The surface this minibinder covers on a Bradyrhizobium DUF2924 domain-containing protein has two neighboring regions. One is a helix with exposed nonpolar side chains, followed by a loop rich in glutamate. The other mixes histidines, positive charges and aromatic rings. Two binder helices cover these regions, with the second spanning both.

Target sequence: MRNIPITTDVFAAIWQARKEGEESEDAILRRILGLPAQTAPEVTGGRRGGFYDERSGVHFPEGREIYRTYKGHKVEAVAHLDRWFVRATGQSFHSLHKLSQAINNGKQENAWLNWKYRDPDTGEEHLIDHLRKTQGASES

Starting binder: SMKKEELAYYQRIVFTLKTIKATLKKKLKAAIAKVNELTASGKMTEEASERLAMQITILSRQIIEVDYLLEKPEQEVFMLKEEIKADEEAENN

This is the structural model for those sequences.
């Protein structure tokens, strides 16, 4: 990690430019400078890898990618250490709901019906709602 | 019903957290505006520079924390509304 001297007006401008889900100056600057996002956030502590949705009981394995098309653009998010990371921007969210709202221009939606995954065993594409139907049935 | 009581509970939490967030955002905007004013006028001192940078850091981290605290209650409000709607539709059939 490098430290650079900057004036307070530059520092203020960096934080003024922050988008929701950016939790550091590095994340903000990477977006502004067009650098690749980092997907390795600080350890959140105590949770198993991937992402666990408490309400549905569904677990997304560590590194599971989900994706959607929004206004003609593919958006990809990765389950990592109990968070969702937007691959292109490095934004992180602690729930499918906030992930989905952030991608949907702030409008709330049912994330289970808007994101897809590809089953690594079959190669088949499904809405993530498929996981509620299969994993919800297997949890008792 | 117990779902409607639970919804009201989470709605109150969301309202409180959003009110706090709005106050934090207002303070952050004011601190940034002060930095810009002092810089443009040439009146920025080392003491003011350090104090304002600290204020911006603290307020930004507080907004990040409030956003984290909002994630579960906002999800509960949305999903409970959907469940209550589905329950009422099923009862009417």
């Amino acid at each position: 990690m490098r430290n650079i001297p900057i004036t307070t007006d530059v520092f203020a401008a960096i934080w003024q430019a922050r988008k929701e889900g950016e939790e550091s100056e590095d994340a903000i600057l990477r977006r502004i400078l067009g650098l690749p996002a980092q997907t390795a956030p600080e350890v959140t502590g105590g949770r198993r890898g991937g992402f666990y949705d408490e309400r549905s009981g569904v677990h997304f394995p560590e590194g599971r990618e989900i994706y959607r098309t929004y206004k003609g653009h593919k958006v990809e998010a990765v389950a990592h250490l109990d968070r969702w990371f937007v691959r292109a921007t490095g934004q992180s969210f602690h729930s499918l709901h906030k992930l989905s709202q952030a991608i949907n221009n702030g409008k709330q939606e049912n994330a289970w019906l808007n994101w897809k995954y590809r089953d690594p065993d079959t190669g088949e594409e499904h809405l993530i709602d498929h996981l509620r139907k299969t994993q919800g049935a297997s949890e008792s | 019903s117990m779902k409607k009581e639970e919804l009201a509970y989470y709605q109150r939490i969301v309202f409180t957290l959003k009110t706090i967030k709005a106050t934090l955002k207002k303070k952050l905007k004011a601190a940034i505006a002060k930095v810009n004013e002092l810089t443009a006028s040439g009146k920025m001192t080392e003491e003011a520079s350090e104090r304002l940078a600290m204020q911006i850091t603290i307020l930004s981290r507080q907004i990040i924390e409030v956003d984290y605290l909002l994630e579960k209650p906002e999800q509960e409000v949305f999903m409970l509304k959907e469940e209550i709607k589905a329950d009422e539709e099923a009862e009417n059939n």

Every structure and outcome here was computed from modelled interfaces, and none was measured. Each step altered the best design so far, and its changes were carried forward only if predicted binding improved. Changes always name binder residues, and the partners they touch belong to the target.

Step 1 was Q75L, at a second-helix glutamine resting against target H97. Predicted binding was weaker. Leucine kept that contact and reached target R55, but binder E71 lost a hydrogen bond to target H94. A nonpolar side chain may fit poorly in these polar surroundings.

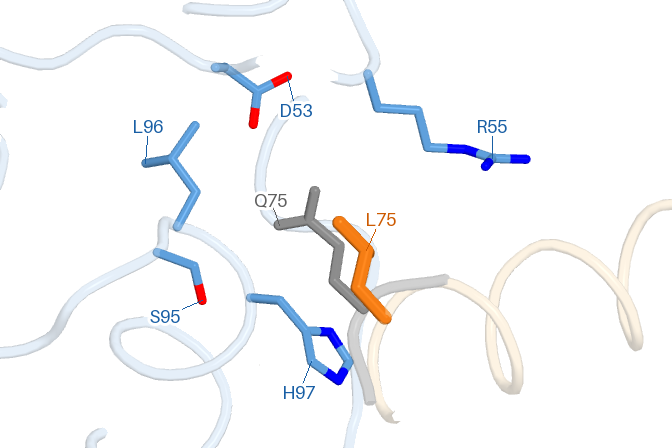
Q75L near target R55 and H97, with the old side chain in gray, the new one in orange and target residues in blue. In every panel, a dashed line is a polar contact in that particular model; the description keeps to bonds found in a majority of the models.

Step 2, M79F, replaced a methionine one turn further along that lay against target R55. This design was predicted to bind better and became the best so far. Phenylalanine retained R55 and added target N110 and W112, probably because its broad ring covered more of the surface.

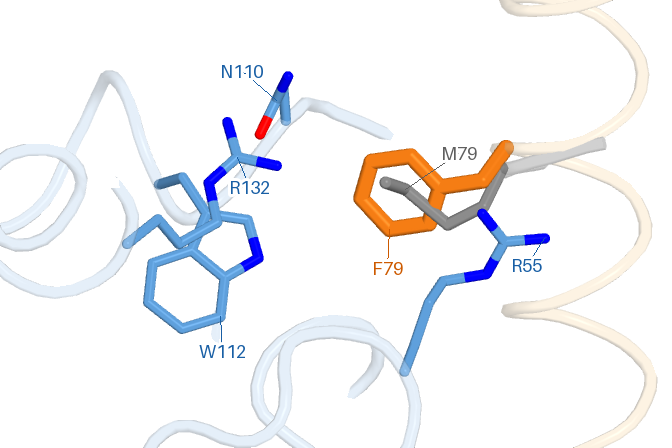
M79F among target R55, N110, W112 and R132.

In step 3, S60G removed a small side chain touching target W15. Predicted binding was about the same, so serine stayed. Glycine only grazed W15, suggesting that the serine's contact contributed little.

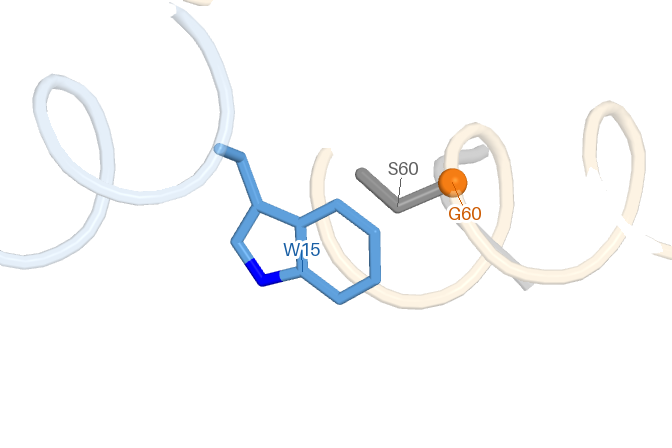
S60G beside target W15.

Step 4 combined I64D+Q75P. The isoleucine had sat against target W15, R18 and E23, and the glutamine against H97. Predicted binding was far weaker, and the binder could not be placed reliably. Aspartate could repel E23 and proline could disrupt the helix, but their effects were not separated.

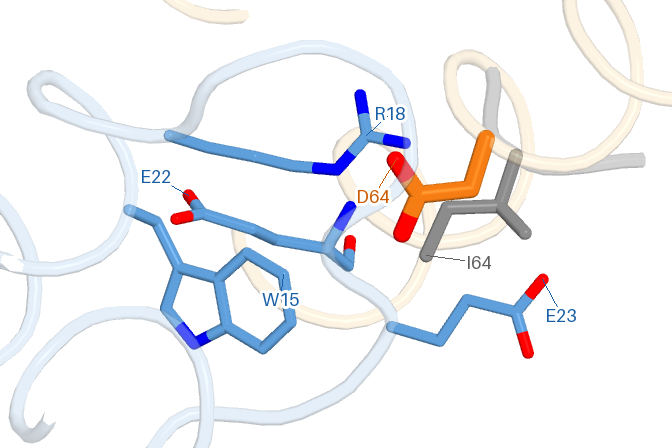
I64D, overlaid on the earlier pose, near target W15, R18 and E23.

Step 5 was K72I+F79Y. The lysine had formed a salt bridge with target E54, while the phenylalanine touched R55, N110 and W112. The pair strengthened predicted binding, and both changes were kept. Isoleucine gave up the bridge and merely brushed target S95. Tyrosine preserved the ring's contacts and added hydrogen bonds to target N110 and the backbone of A111. Those bonds are a plausible explanation, although neither change was tested alone.

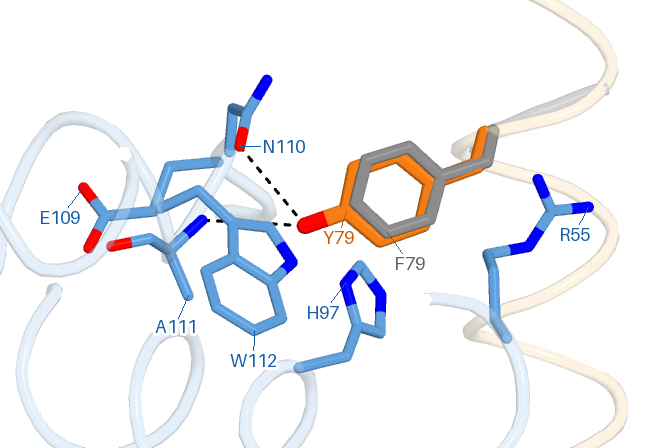
F79Y with target R55, N110, A111 and W112.

Step 6, I64K, put a positive charge where isoleucine met target W15, R18 and E23. The variant was predicted to bind worse. Lysine hydrogen-bonded to the E23 backbone, and binder S49 gained a backbone hydrogen bond to target T8, but position 64 no longer touched W15. That lost nonpolar contact apparently outweighed the gains.

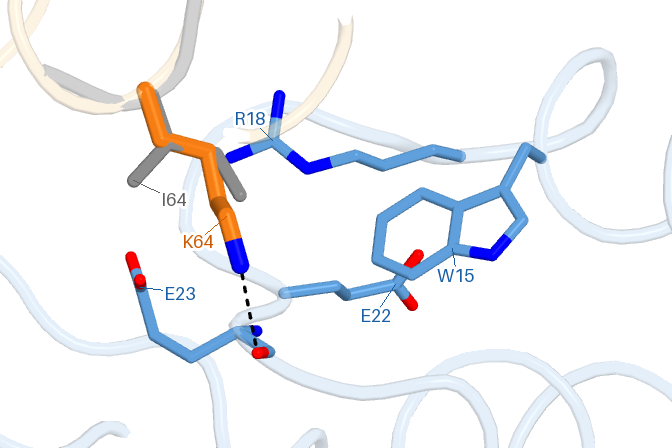
I64K near target W15, R18 and E23.

Step 7 tried Q75H at the glutamine beside target H97. Predicted binding fell sharply. Histidine touched both H97 and R55, while binder Y79 stopped nestling against target N110. The rigid ring may have disturbed the fit of its neighbor one turn away.

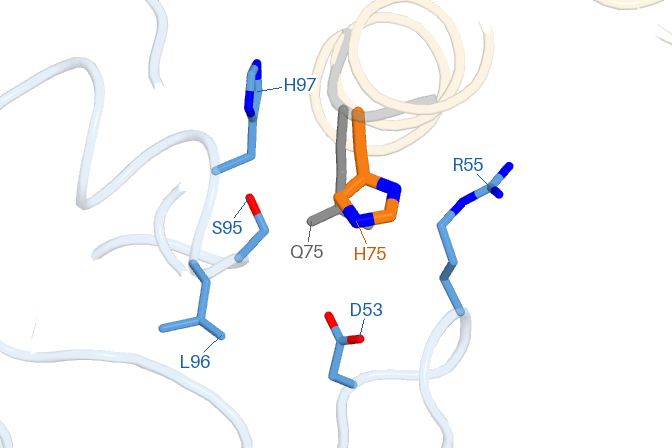
Q75H with target D53, R55 and H97.

In step 8, T57S trimmed a methyl group from a threonine that hardly reached target F11. Predicted binding was essentially unchanged, and the change was dropped. Serine settled against F11 and binder S49 gained a backbone hydrogen bond to target T8, but neither brought a detectable benefit.

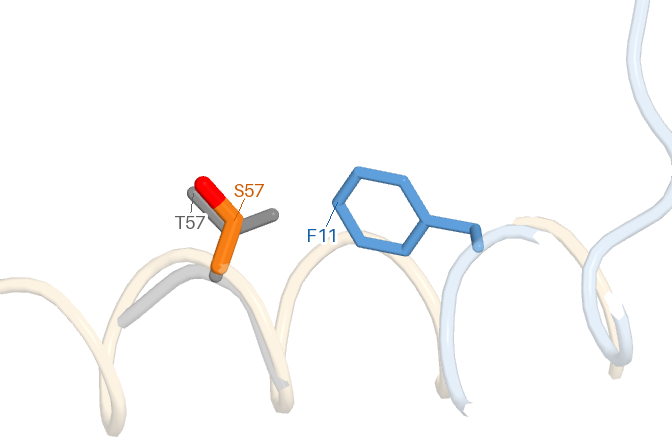
T57S beside target F11.

Step 9 made the same swap on the first helix, T39S, where threonine leaned on target D9. Predicted binding held level, so threonine remained. Serine kept the contact and added a hydrogen bond to D9, which may have been worth little in competition with water.

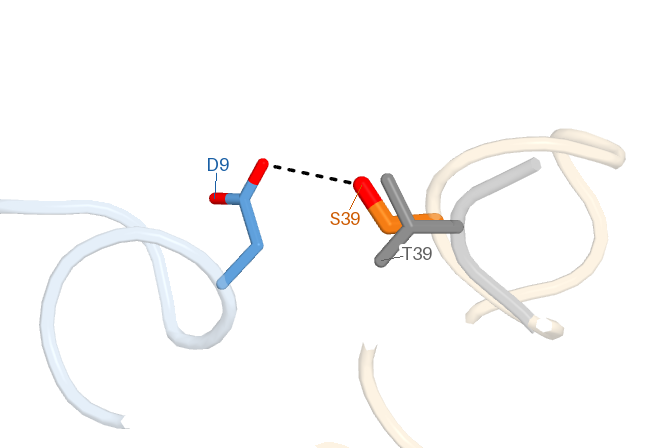
T39S beside target D9.

Step 10 was I64P+E71R. The isoleucine had contacted target W15, R18 and E23. The glutamate had lain against target F93, H94 and K98, with hydrogen bonds to the S95 side chain and the backbones of H94 and S95. This variant was predicted to bind far worse, and no dependable arrangement of the complex emerged. A proline within the helix or the charge reversal could each be responsible.

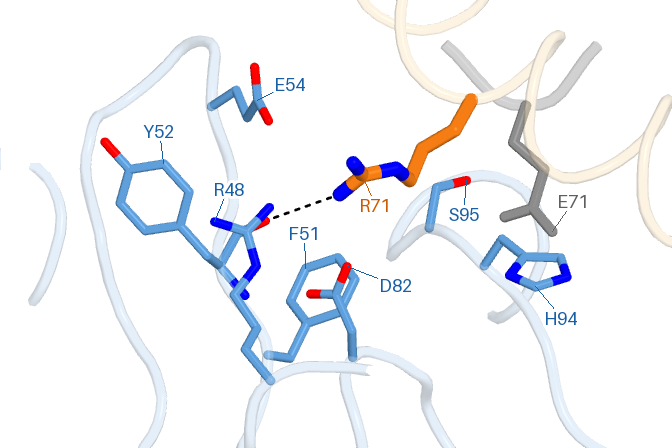
E71R with target residues including E54, H94 and S95.

Step 11, F78R, replaced a ring lying across target H97, Q108, E109 and N110. Predicted binding was much weaker. Arginine found no lasting partner and the binder shifted: its E71 lost contact with target F93 and a hydrogen bond to S95, and its Q75 left target H97. The phenylalanine probably helped seat this whole stretch of helix.

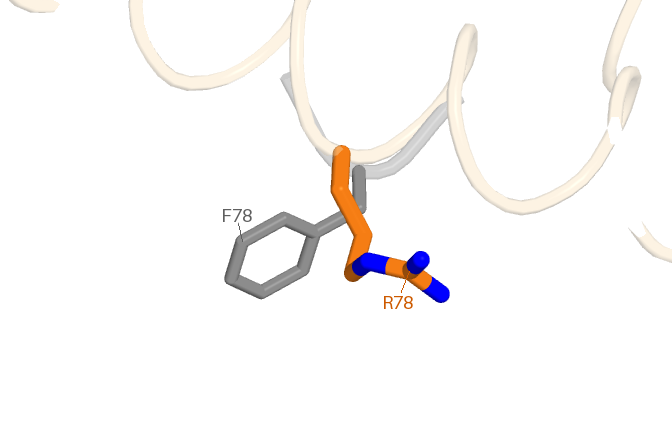
F78R, with the old binder overlaid on the new pose.

Step 12 was I64W, enlarging the side chain against target W15, R18 and E23. The result was a large drop in predicted binding. Tryptophan touched and hydrogen-bonded to E23 but lost W15 and R18, while binder D67 gained a salt bridge to R18. The ring was probably too bulky to sit where isoleucine had.

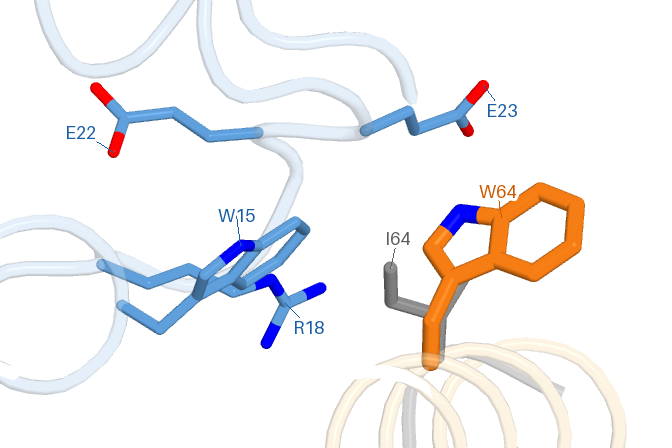
I64W near target W15, R18 and E23.

In step 13, D67E lengthened an aspartate that sat near target E20, another negative charge. Predicted binding was stronger, making this the best design so far. Glutamate remained near E20, now touching it, and formed a salt bridge with target R18. Binder K21 also gained a bridge to E20. The extra carbon likely allowed better charge pairing along the loop.

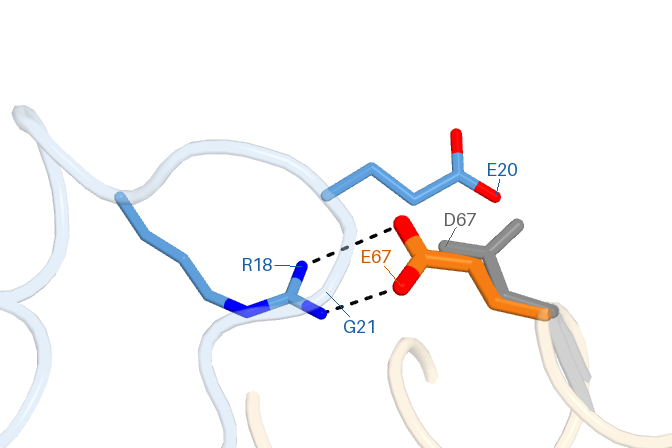
D67E with target R18, E20 and G21.

Step 14 paired I56K+Y79P. The isoleucine had covered target F11, A12 and W15, and the tyrosine had engaged R55, N110, A111 and W112. Predicted binding weakened greatly, with no trustworthy placement of the binder. A charge on the nonpolar patch, the missing ring and a distorted helix could all have contributed.

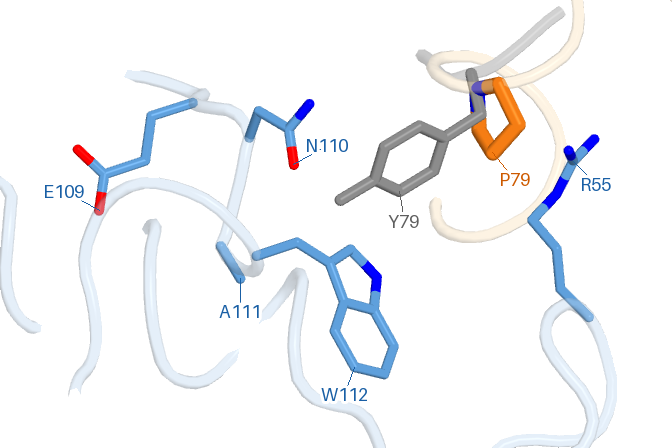
Y79P, overlaid on the earlier pose, near target R55, N110 and W112.

Step 15, R61N, shortened an arginine that hydrogen-bonded to the backbone of target E23. It made little difference to predicted binding, and arginine was retained. Asparagine had no consistent target contact, so the bond appeared dispensable.

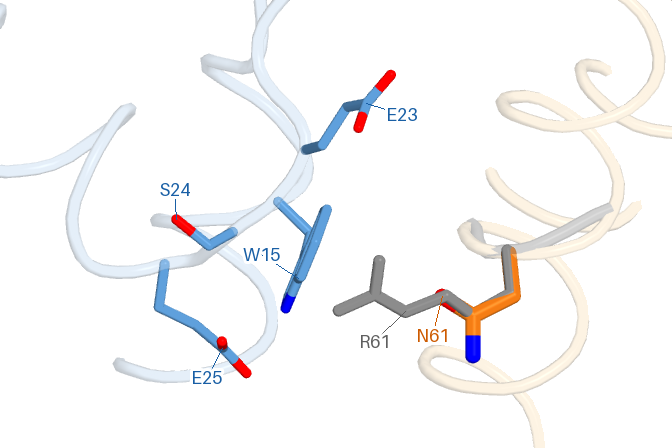
R61N near target W15, E23, S24 and E25.

Step 16 was Q75Y, again at the glutamine touching target H97. The design was predicted to bind far worse. Tyrosine contacted target D53, R55 and H97 and hydrogen-bonded to D53, but binder E71 lost touch with target F93. As with leucine and histidine, reaching R55 coincided with a loss nearby, which hints at a disturbed fit without fully explaining the size of the drop.

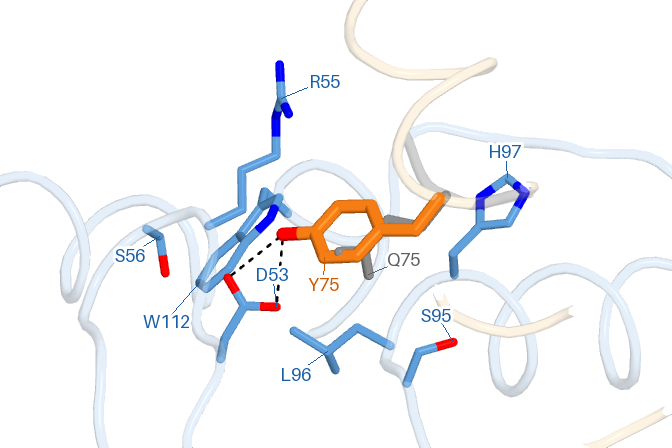
Q75Y among target D53, R55, H97 and W112.

The best design overall came from step 13 and carried D67E+K72I+M79Y relative to the start. It was predicted to bind far better than the starting binder, and its interface was modelled with confidence.

Final binder: SMKKEELAYYQRIVFTLKTIKATLKKKLKAAIAKVNELTASGKMTEEASERLAMQITILSRQIIEVEYLLEIPEQEVFYLKEEIKADEEAENN

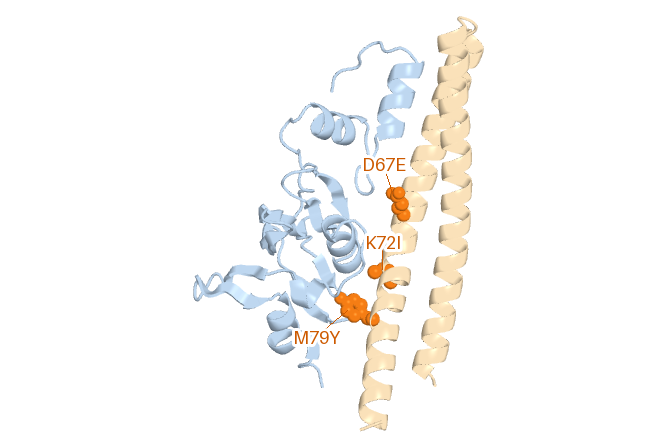
The final complex, with the target in pale blue, the binder in pale orange and the side chains changed by D67E+K72I+M79Y as orange spheres.

For this target, the predictions favor a long helix anchored in both regions. At one end they favor aromatic rings: binder F78 across target H97 and Q108 to N110, and a ring at binder position 79 against target R55, N110 and W112. Tyrosine did best there, though it was tested only alongside I72. Nearby, they favor glutamine at binder position 75 over leucine, histidine or tyrosine. Binder E71 supplies hydrogen bonds to target H94 and S95, but its contribution was never isolated.

In the other region, the predictions favor a compact nonpolar side chain at binder position 64 that keeps contact with target W15, and a glutamate at 67 that reaches target R18. Binder I56 plausibly supports the same patch, while positions 39, 57, 60 and 61 tolerated smaller residues. The predictions argue against lysine or tryptophan at 64, arginine at 78 and, less directly, proline within the helix. They also caution against adding a hydrogen bond at the expense of existing close packing.